# Shaping a Minibinder for a Streptomyces Carrier Domain

The target is a carrier domain-containing protein from Streptomyces, possibly just one domain of it: MEAQEEIERWVLSVCEKIGLRAADVNADFFEAGGNSLAAMKIISQAEETFGEDALPPDDLFSRSTVREIAACILANSGRAPVTSES

The starting design is a 93-residue helical minibinder: QSIARQFSDKEGNFRRKINRTPVEDLDPEEFVEVLEEQLEFMKEVLKRKGVSEEEIKKKIKNFAEGDLDDAKEKFPGDEELPEKLEELLKKFQ

The predicted pose of the binder on its target:
Amino acid sequence: MEAQEEIERWVLSVCEKIGLRAADVNADFFEAGGNSLAAMKIISQAEETFGEDALPPDDLFSRSTVREIAACILANSGRAPVTSES
Amino acid sequence: QSIARQFSDKEGNFRRKINRTPVEDLDPEEFVEVLEEQLEFMKEVLKRKGVSEEEIKKKIKNFAEGDLDDAKEKFPGDEELPEKLEELLKKFQ
């Protein structure tokens, strides 16, 4: 399983927990209902899970599809997600 | 040059508020302050990327309408808060 796909699933799960209806990786965070509070929650959870600066706010506002958010997290973590899975 | 410094300072303030005050603990006045900062930041980011003013206003309006709905759910007895948010939105139109 590619790290990108794993992070995409994580982003979709966070969107669902926040109450957004993001159908797939092409869904846009803000078009799915994301607002100021939702943005703060996903940024905070990304930093908690993948490290500080995993999802910079300016990247979220400008590249906001699930796939783009996951790519941003992957690039900023500098390596595979911090998980024990293989 | 000095605009770039102000832009960088606003991003730093946004991150500090996320780390210090959980979103769920914001009071109505803090809620307005956070939204104003986010709308200004969004406007500046989109301007730097070359997005037209018409598109910027449309994106800000859609963004702020969701925040207005959240304010009504989070603070249902505060009728002044929706008015403050609508006045804030007019500054960006």
């Amino acid at each position: 399983m590619e790290a990108q796909e794993e992070i995409e699933r994580w982003v979709l799960s966070v969107c669902e927990k926040i109450g957004l209806r993001a159908a797939d990786v092409n869904a846009d965070f803000f078009e799915a209902g994301g607002n100021s509070l939702a943005a703060m929650k996903i940024i905070s959870q990304a930093e908690e899970t993948f490290g500080e600066d995993a999802l910079p706010p300016d990247d979220l506002f400008s590249r906001s599809t699930v796939r783009e958010i996951a790519a941003c997290i992957l690039a900023n973590s500098g390596r595979a997600p911090v998980t024990s899975e293989s | 040059q000095s605009i770039a410094r102000q832009f960088s300072d606003k991003e730093g303030n946004f991150r500090r508020k996320i780390n210090r005050t959980p979103v769920e603990d914001l009071d109505p006045e803090e809620f307005v302050e956070v939204l104003e900062e986010q709308l200004e930041f969004m406007k500046e980011v989109l301007k730097r990327k070359g997005v037209s003013e018409e598109e910027i206003k449309k994106k800000i309006k859609n963004f702020a309408e969701g925040d207005l709905d959240d304010a009504k759910e989070k603070f249902p007895g505060d009728e002044e808060l929706p008015e403050k948010l609508e006045e804030l939105l007019k500054k960006f139109q």

The site on the target mixes several kinds of chemistry. Phe30, Leu37, Met40, Pro57 and Phe61 supply nonpolar surface. A loop of Gly33, Gly34 and Asn35 leads into the helix bearing Ser36, while Glu47, Asp58 and Ser62 add acidic and polar groups.

All structures and binding outcomes here are computed predictions, not measurements. Each round mutates the binder and compares the result with the parent sequence, the best design up to that point.

## The binder's helices and connecting loops

In round 1, incorporating Phe14Gln and Arg15Tyr is predicted to leave affinity about the same. Helix 1 loses an aromatic ring at one position and gains one, in place of a positive charge, at the next. Neither the starting design nor the variant docks reliably, so there are no contacts to compare.

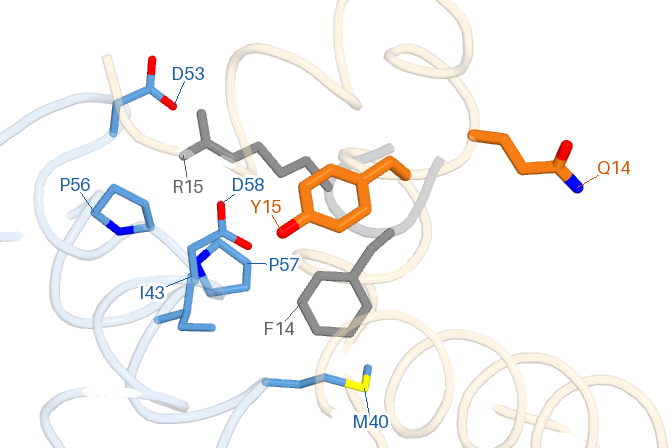
Phe14Gln and Arg15Tyr, with old side chains in gray, new ones in orange, and target residues including Met40, Ile43 and Pro57 in blue. Dashes in these pictures mark polar contacts in a single prediction; a bond that most other predictions lack is treated as absent in the text.

After Arg15Asp, Leu35Phe and Asp70Pro in round 2, the computed affinity is essentially unchanged. These mutations reverse a charge in helix 1, enlarge a nonpolar residue in helix 3 and put proline, usually a helix breaker, in helix 4. The binder's placement remains uncertain.

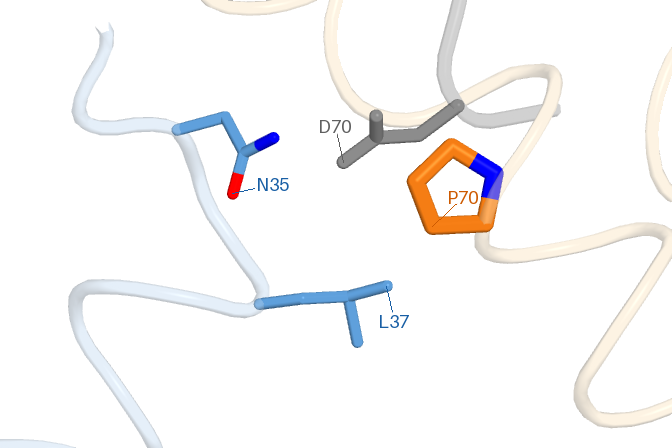
Asp70Pro with target Asn35 and Leu37.

When Leu26Glu is applied in round 3, modeled binding stays much as it was. A nonpolar loop residue becomes acidic, and still no dependable complex emerges.

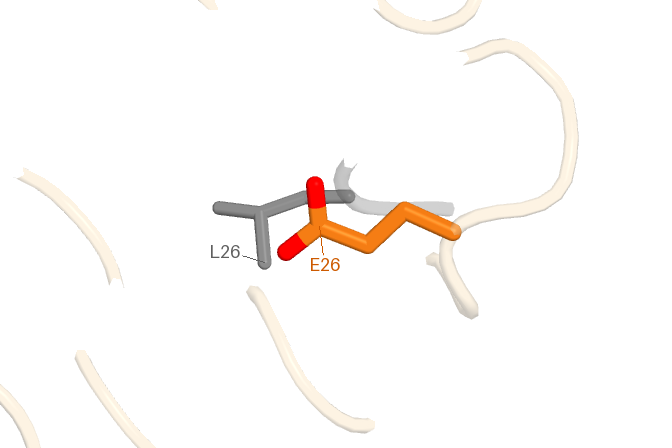
Leu26Glu, with the old binder laid onto the new pose and no target residue close enough to draw.

With Arg15Lys, Leu35Val and Asp67Asn applied in round 4, predicted binding holds at about the same level. All are conservative: position 15 stays positive, position 35 stays nonpolar, and position 67 in helix 4 keeps its shape while losing its charge. The docking is again unresolved.

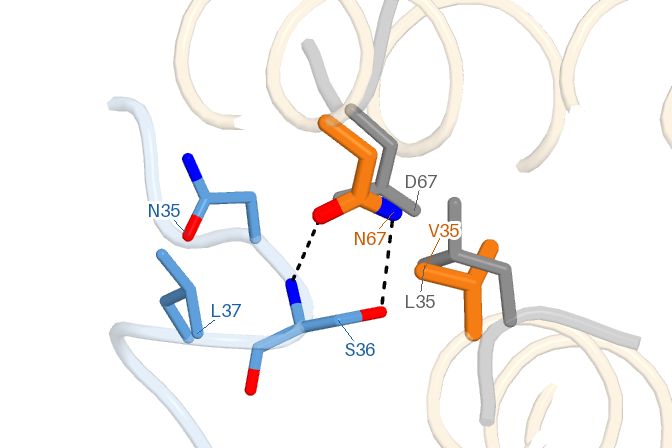
Asp67Asn and Leu35Val with target Asn35, Ser36 and Leu37.

Incorporating Val23Leu and Leu26Met in round 5 is expected to make little difference to affinity. Exchanging one nonpolar side chain for another, in helix 2 and the following loop, does not settle the binder on the target.

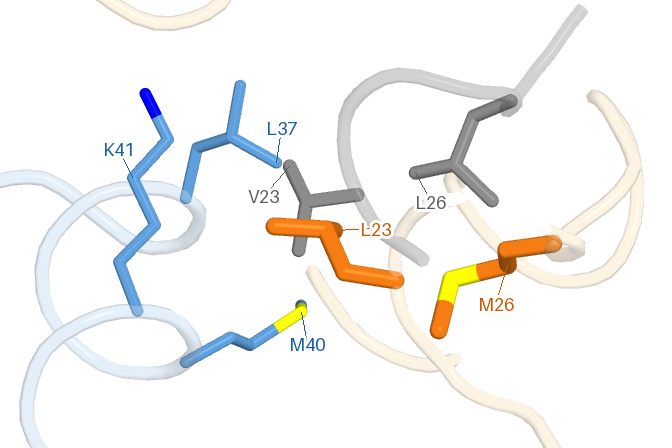
Val23Leu and Leu26Met with target Leu37, Met40 and Lys41.

After Phe31Trp and Leu35Lys in round 6, the predicted affinity is lower. Helix 3 receives a larger ring and a charge where a leucine stood. This could disturb the binder's own packing, but without a trustworthy complex the cause stays open.

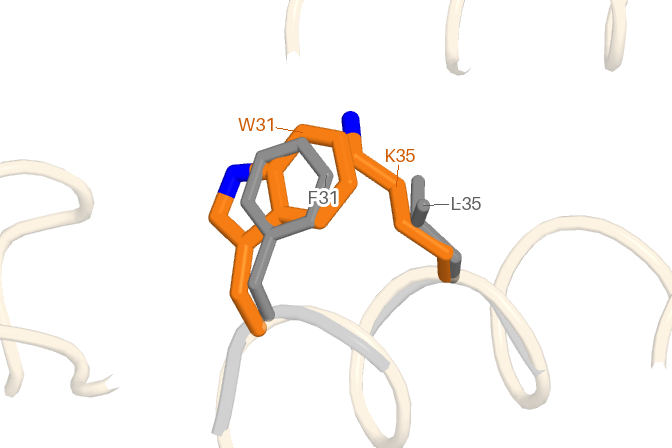
Phe31Trp and Leu35Lys, with the old binder superposed on the new pose and no target residue in drawing range.

When Arg15Ile, Gln38Ile and Asp67Phe are applied in round 7, modeled binding weakens. Helices 1, 3 and 4 each trade a polar or charged residue for a hydrophobic one, yet no clear binding mode appears. Extra greasy surface alone seems insufficient.

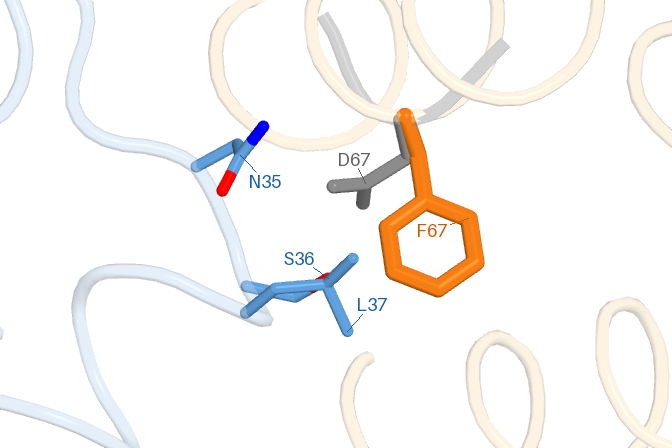
Asp67Phe with target Asn35, Ser36 and Leu37.

With Ile18Leu applied in round 8, binding is predicted to stay about level. The mutation only moves a branch point in a loop side chain, and the binder's position is still undetermined.

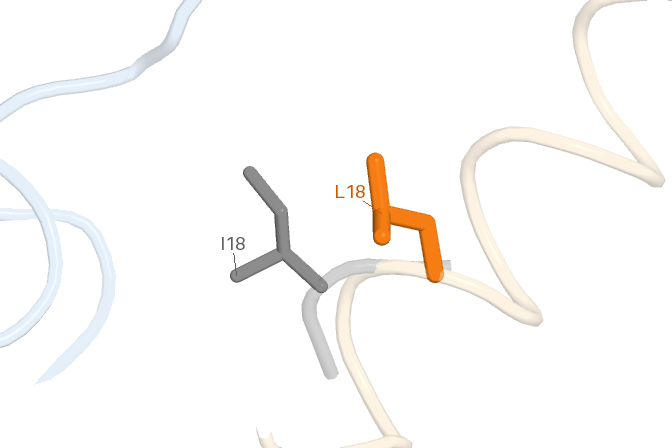
Ile18Leu, with the old binder overlaid on the new pose and no target residue near enough to show.

Incorporating Phe31Met, Phe41Leu and Asp67Glu in round 9 is predicted to reduce affinity. Helix 3 loses two aromatic rings, and position 67 keeps its negative charge on a longer arm. No reliable contacts are available to explain the decline. The starting design remains the parent sequence.

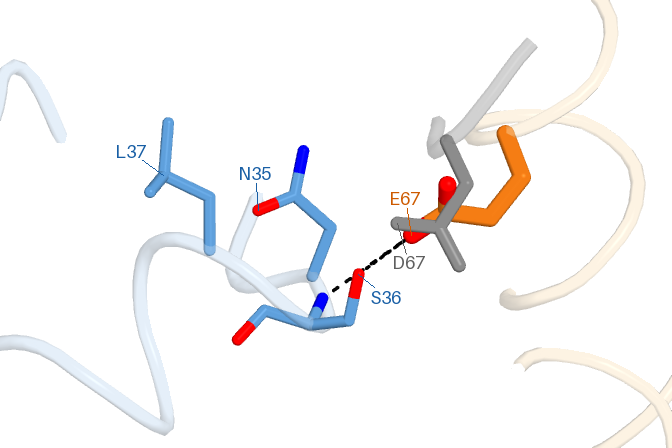
Asp67Glu with target Asn35, Ser36 and Leu37.

## The target's glycine loop, Met40 and Phe61

After Gln38Met, Gly66Asn and Asp67Asn in round 10, the predicted affinity is far higher, and the binder adopts a well-defined position. In helix 3, Met38 lies against target Ser36, Met40 and Phe61, a largely nonpolar patch that plausibly suits flexible methionine better than a glutamine amide.

In helix 4, Asn66 hydrogen-bonds to the backbone of target Phe30 and Gly34 and rests along target Gly33, Gly34 and Asn35. Binder Asn67 touches target Asn35 and hydrogen-bonds to both the backbone and side chain of target Ser36. Glycines leave a loop's backbone accessible, and asparagine can meet it as both donor and acceptor.

No single mutation can take the credit, and Asp67Asn brings no gain with its different companions in round 4. All three enter the parent sequence.

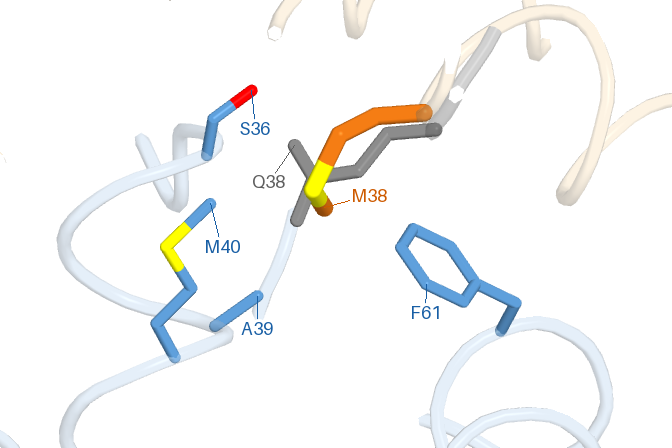
Gln38Met with target Ser36, Ala39, Met40 and Phe61.

When Arg15Met, Ile18Val and Val45Met are applied in round 11, modeled binding weakens sharply. In the parent sequence, Arg15 forms salt bridges with target Glu47 and Asp53, Ile18 grazes target Met40, and Val45 in helix 3 sits against target Asp58. The variant no longer docks reliably. Lost charge pairing and a longer side chain at position 45 are both plausible causes, but this round cannot separate them.

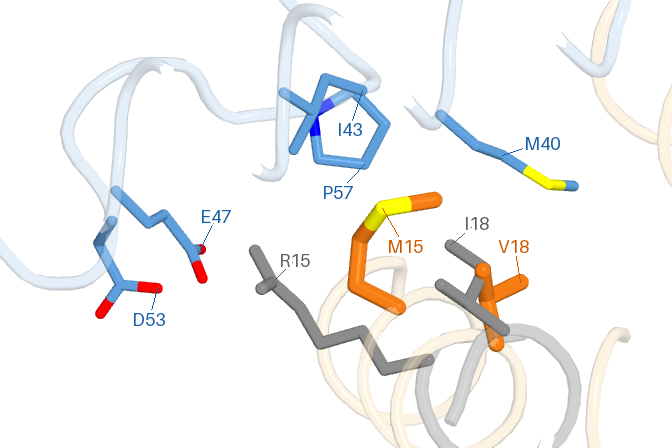
Arg15Met and Ile18Val with target residues including Met40, Glu47 and Asp53.

With Ile18Met, Val45Trp and Leu46Thr applied in round 12, predicted binding is greatly reduced. Locally, the contacts look reasonable: Met18 meets target Met40 more fully, Trp45 still touches target Asp58, and Thr46 adds target Phe61 to leucine's contact with target Ser62. However, the whole binder shifts. Its Val23 leaves target Leu37, and its Asn62 loses a hydrogen bond to the backbone of target Phe30. Making room for tryptophan may be what displaces it.

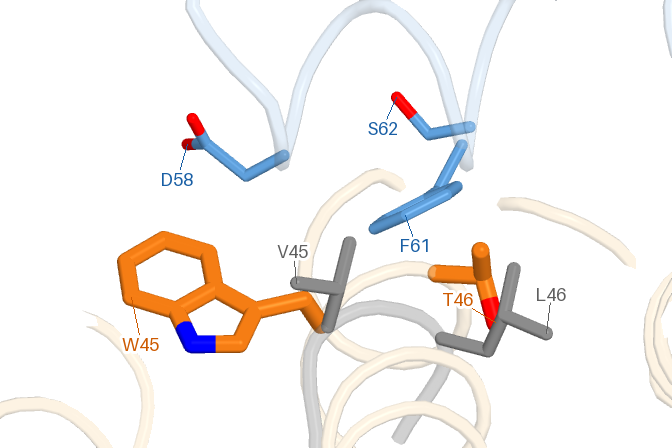
Val45Trp and Leu46Thr with target Asp58, Phe61 and Ser62.

## The surface between target Phe30 and Phe61

Incorporating Phe63Asn in round 13 is predicted to reduce affinity severely. From helix 4, Phe63 contacts target Phe30, Asn35, Ser36 and Phe61, linking the loop to the aromatic surface. With asparagine there, the binder has no dependable placement. This single mutation suggests that a small polar amide cannot replace the ring's broad packing.

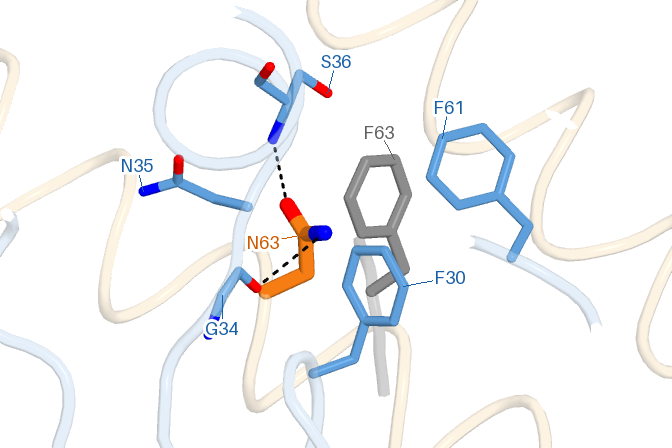
Phe63Asn with target Phe30, Gly34, Asn35, Ser36 and Phe61.

After Phe63Tyr and Asp70Glu in round 14, the computed affinity is lower. Tyr63 keeps phenylalanine's partners. Whereas Asp70 only brushes target Asn35, Glu70 hydrogen-bonds to it and also reaches target Leu37. These contacts do not explain the loss. Partly burying the tyrosine hydroxyl or the glutamate charge might carry a cost, but neither mutation is tested alone.

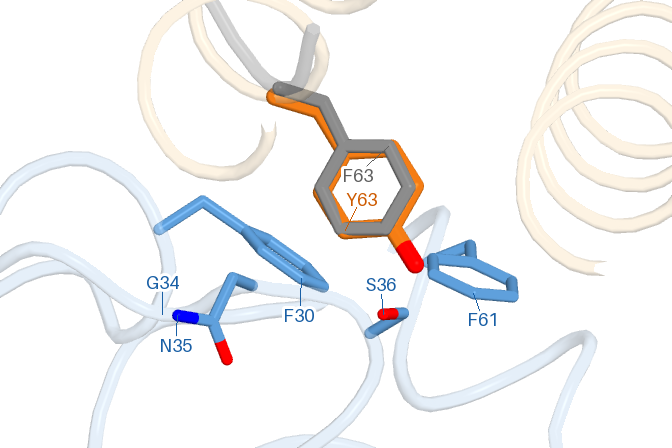
Phe63Tyr with target Phe30, Gly34, Asn35, Ser36 and Phe61.

## Binder helix 3 and the margins of the interface

When Val45Tyr is applied in round 15, binding is expected to weaken greatly. Compact valine fits against target Asp58, whereas the tyrosine variant finds no convincing position. Methionine, tryptophan and tyrosine at position 45 all accompany large predicted losses, which suggests limited room, although only tyrosine is tested in isolation.

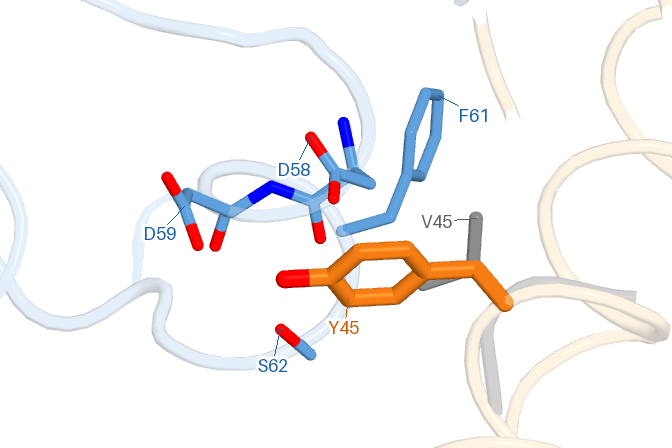
Val45Tyr, laid onto the earlier design's pose, with target Asp58, Asp59, Phe61 and Ser62.

With Val34Ile applied in round 16, predicted binding is maintained. Valine makes no consistent target contact, and the slightly larger isoleucine just reaches target Ser36 and Met40. Elsewhere, binder Asp70 settles against target Asn35, while binder Glu11 approaches the like-charged target Asp58. These effects may be small or may cancel. The mutation is not kept.

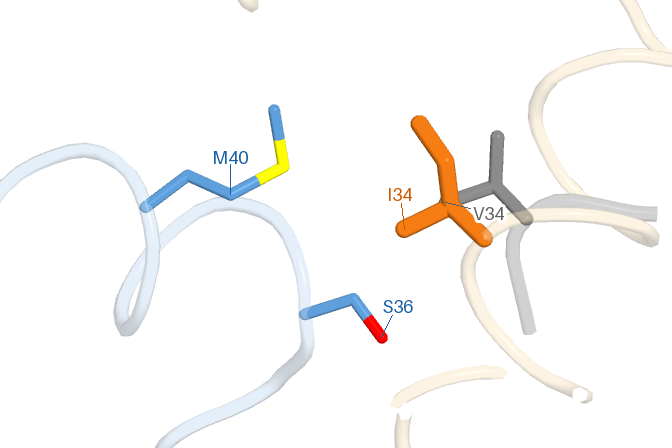
Val34Ile with target Ser36 and Met40.

Incorporating Phe41Leu in round 17 is not expected to alter affinity appreciably. Phe41 covers target Pro57, Asp58 and Phe61, while leucine reaches only the last of these. Binder Phe63 also loses touch with target Phe61. In apparent compensation, binder Val34, Met42 and Val45 gain contact with target Met40, Phe30 and Ser62, respectively. The parent sequence retains Phe41.

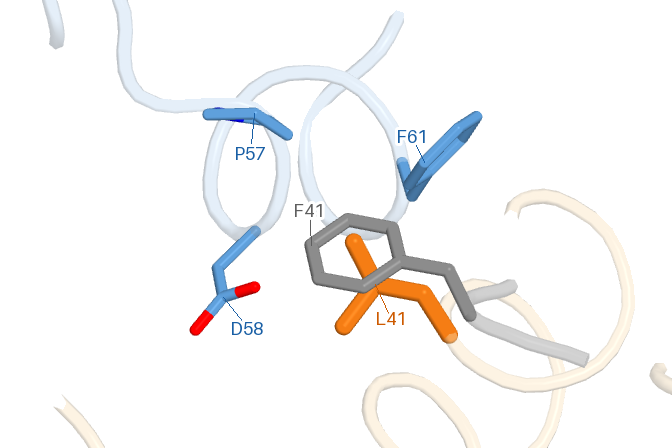
Phe41Leu with target Pro57, Asp58 and Phe61.

After Pro22Thr and Lys58Arg in round 18, the predicted affinity is higher. Neither position 22 in helix 2 nor position 58 in helix 4 holds a lasting target contact, before or after, although binder Asp70 now rests against target Asn35. Removing proline's backbone constraint or changing the basic side chain may subtly adjust the helices, but the contacts give no direct explanation. Both mutations join the parent sequence.

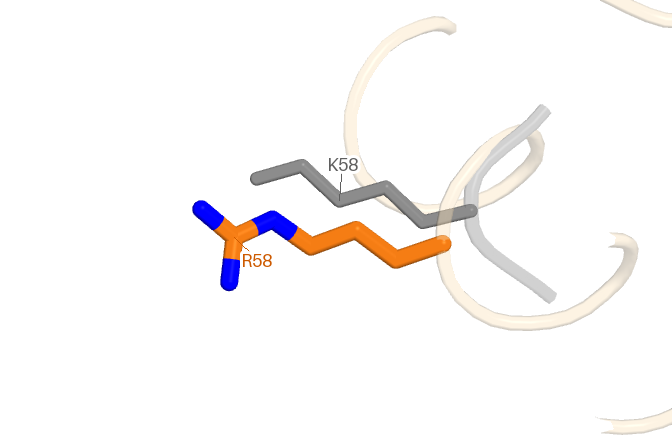
Lys58Arg, with no target residue close enough to draw.

When Leu35Phe is applied in round 19, modeled binding strengthens. Leucine skims target Ser36, while phenylalanine has no persistent target partner. Binder Phe14 and Leu46 also lose their respective contacts with target Pro57 and Ser62, so the contacts do not account for the gain. The ring may improve packing within the binder. Any such benefit seems to depend on context, since round 2 includes the same mutation without improvement. Here it is carried forward.

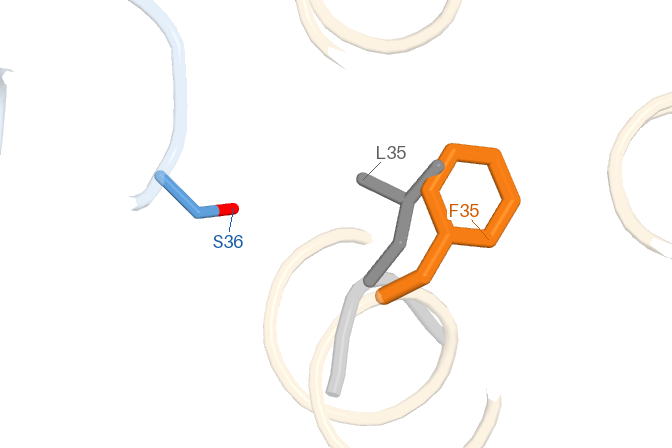
Leu35Phe with target Ser36.

## The interface as a whole

The best design overall carries Pro22Thr, Leu35Phe, Gln38Met, Lys58Arg, Gly66Asn and Asp67Asn: QSIARQFSDKEGNFRRKINRTTVEDLDPEEFVEVFEEMLEFMKEVLKRKGVSEEEIKRKIKNFAENNLDDAKEKFPGDEELPEKLEELLKKFQ

Its predicted binding is far better than that of the starting design, and its interface is modeled with confidence.

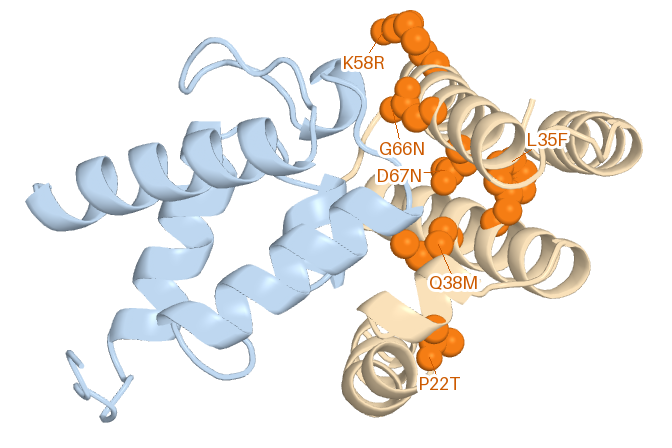
The final complex, with the target in pale blue, the binder in pale orange, and side chains that differ from the start as orange spheres.

The predictions favor a nonpolar center laid over target Phe30, Met40 and Phe61. The binder builds it from Met38, Phe41, Met42 and Phe63, with the clearest evidence for phenylalanine at position 63. Position 41 also tolerates leucine. Beside this center, the favored designs use neutral amides at binder positions 62, 66 and 67 to hydrogen-bond to the target backbone at Phe30, Gly34 and Ser36.

Toward the edges, they keep a compact valine at position 45 against target Asp58, a positive Arg15 paired with target Glu47, and nonpolar Phe14 and Val23 on target Met40 and Leu37, respectively. Binder Phe35 and the combination of Thr22 and Arg58 are also favored, apparently for indirect reasons.

The predictions argue against bulky residues at position 45 and a small polar residue at position 63. Less certainly, because the evidence comes from combined mutations, they discourage removing the charge at position 15 or pairing Tyr63 with Glu70. A new local contact appears to be worth little if the binder shifts away from its other partners to make it.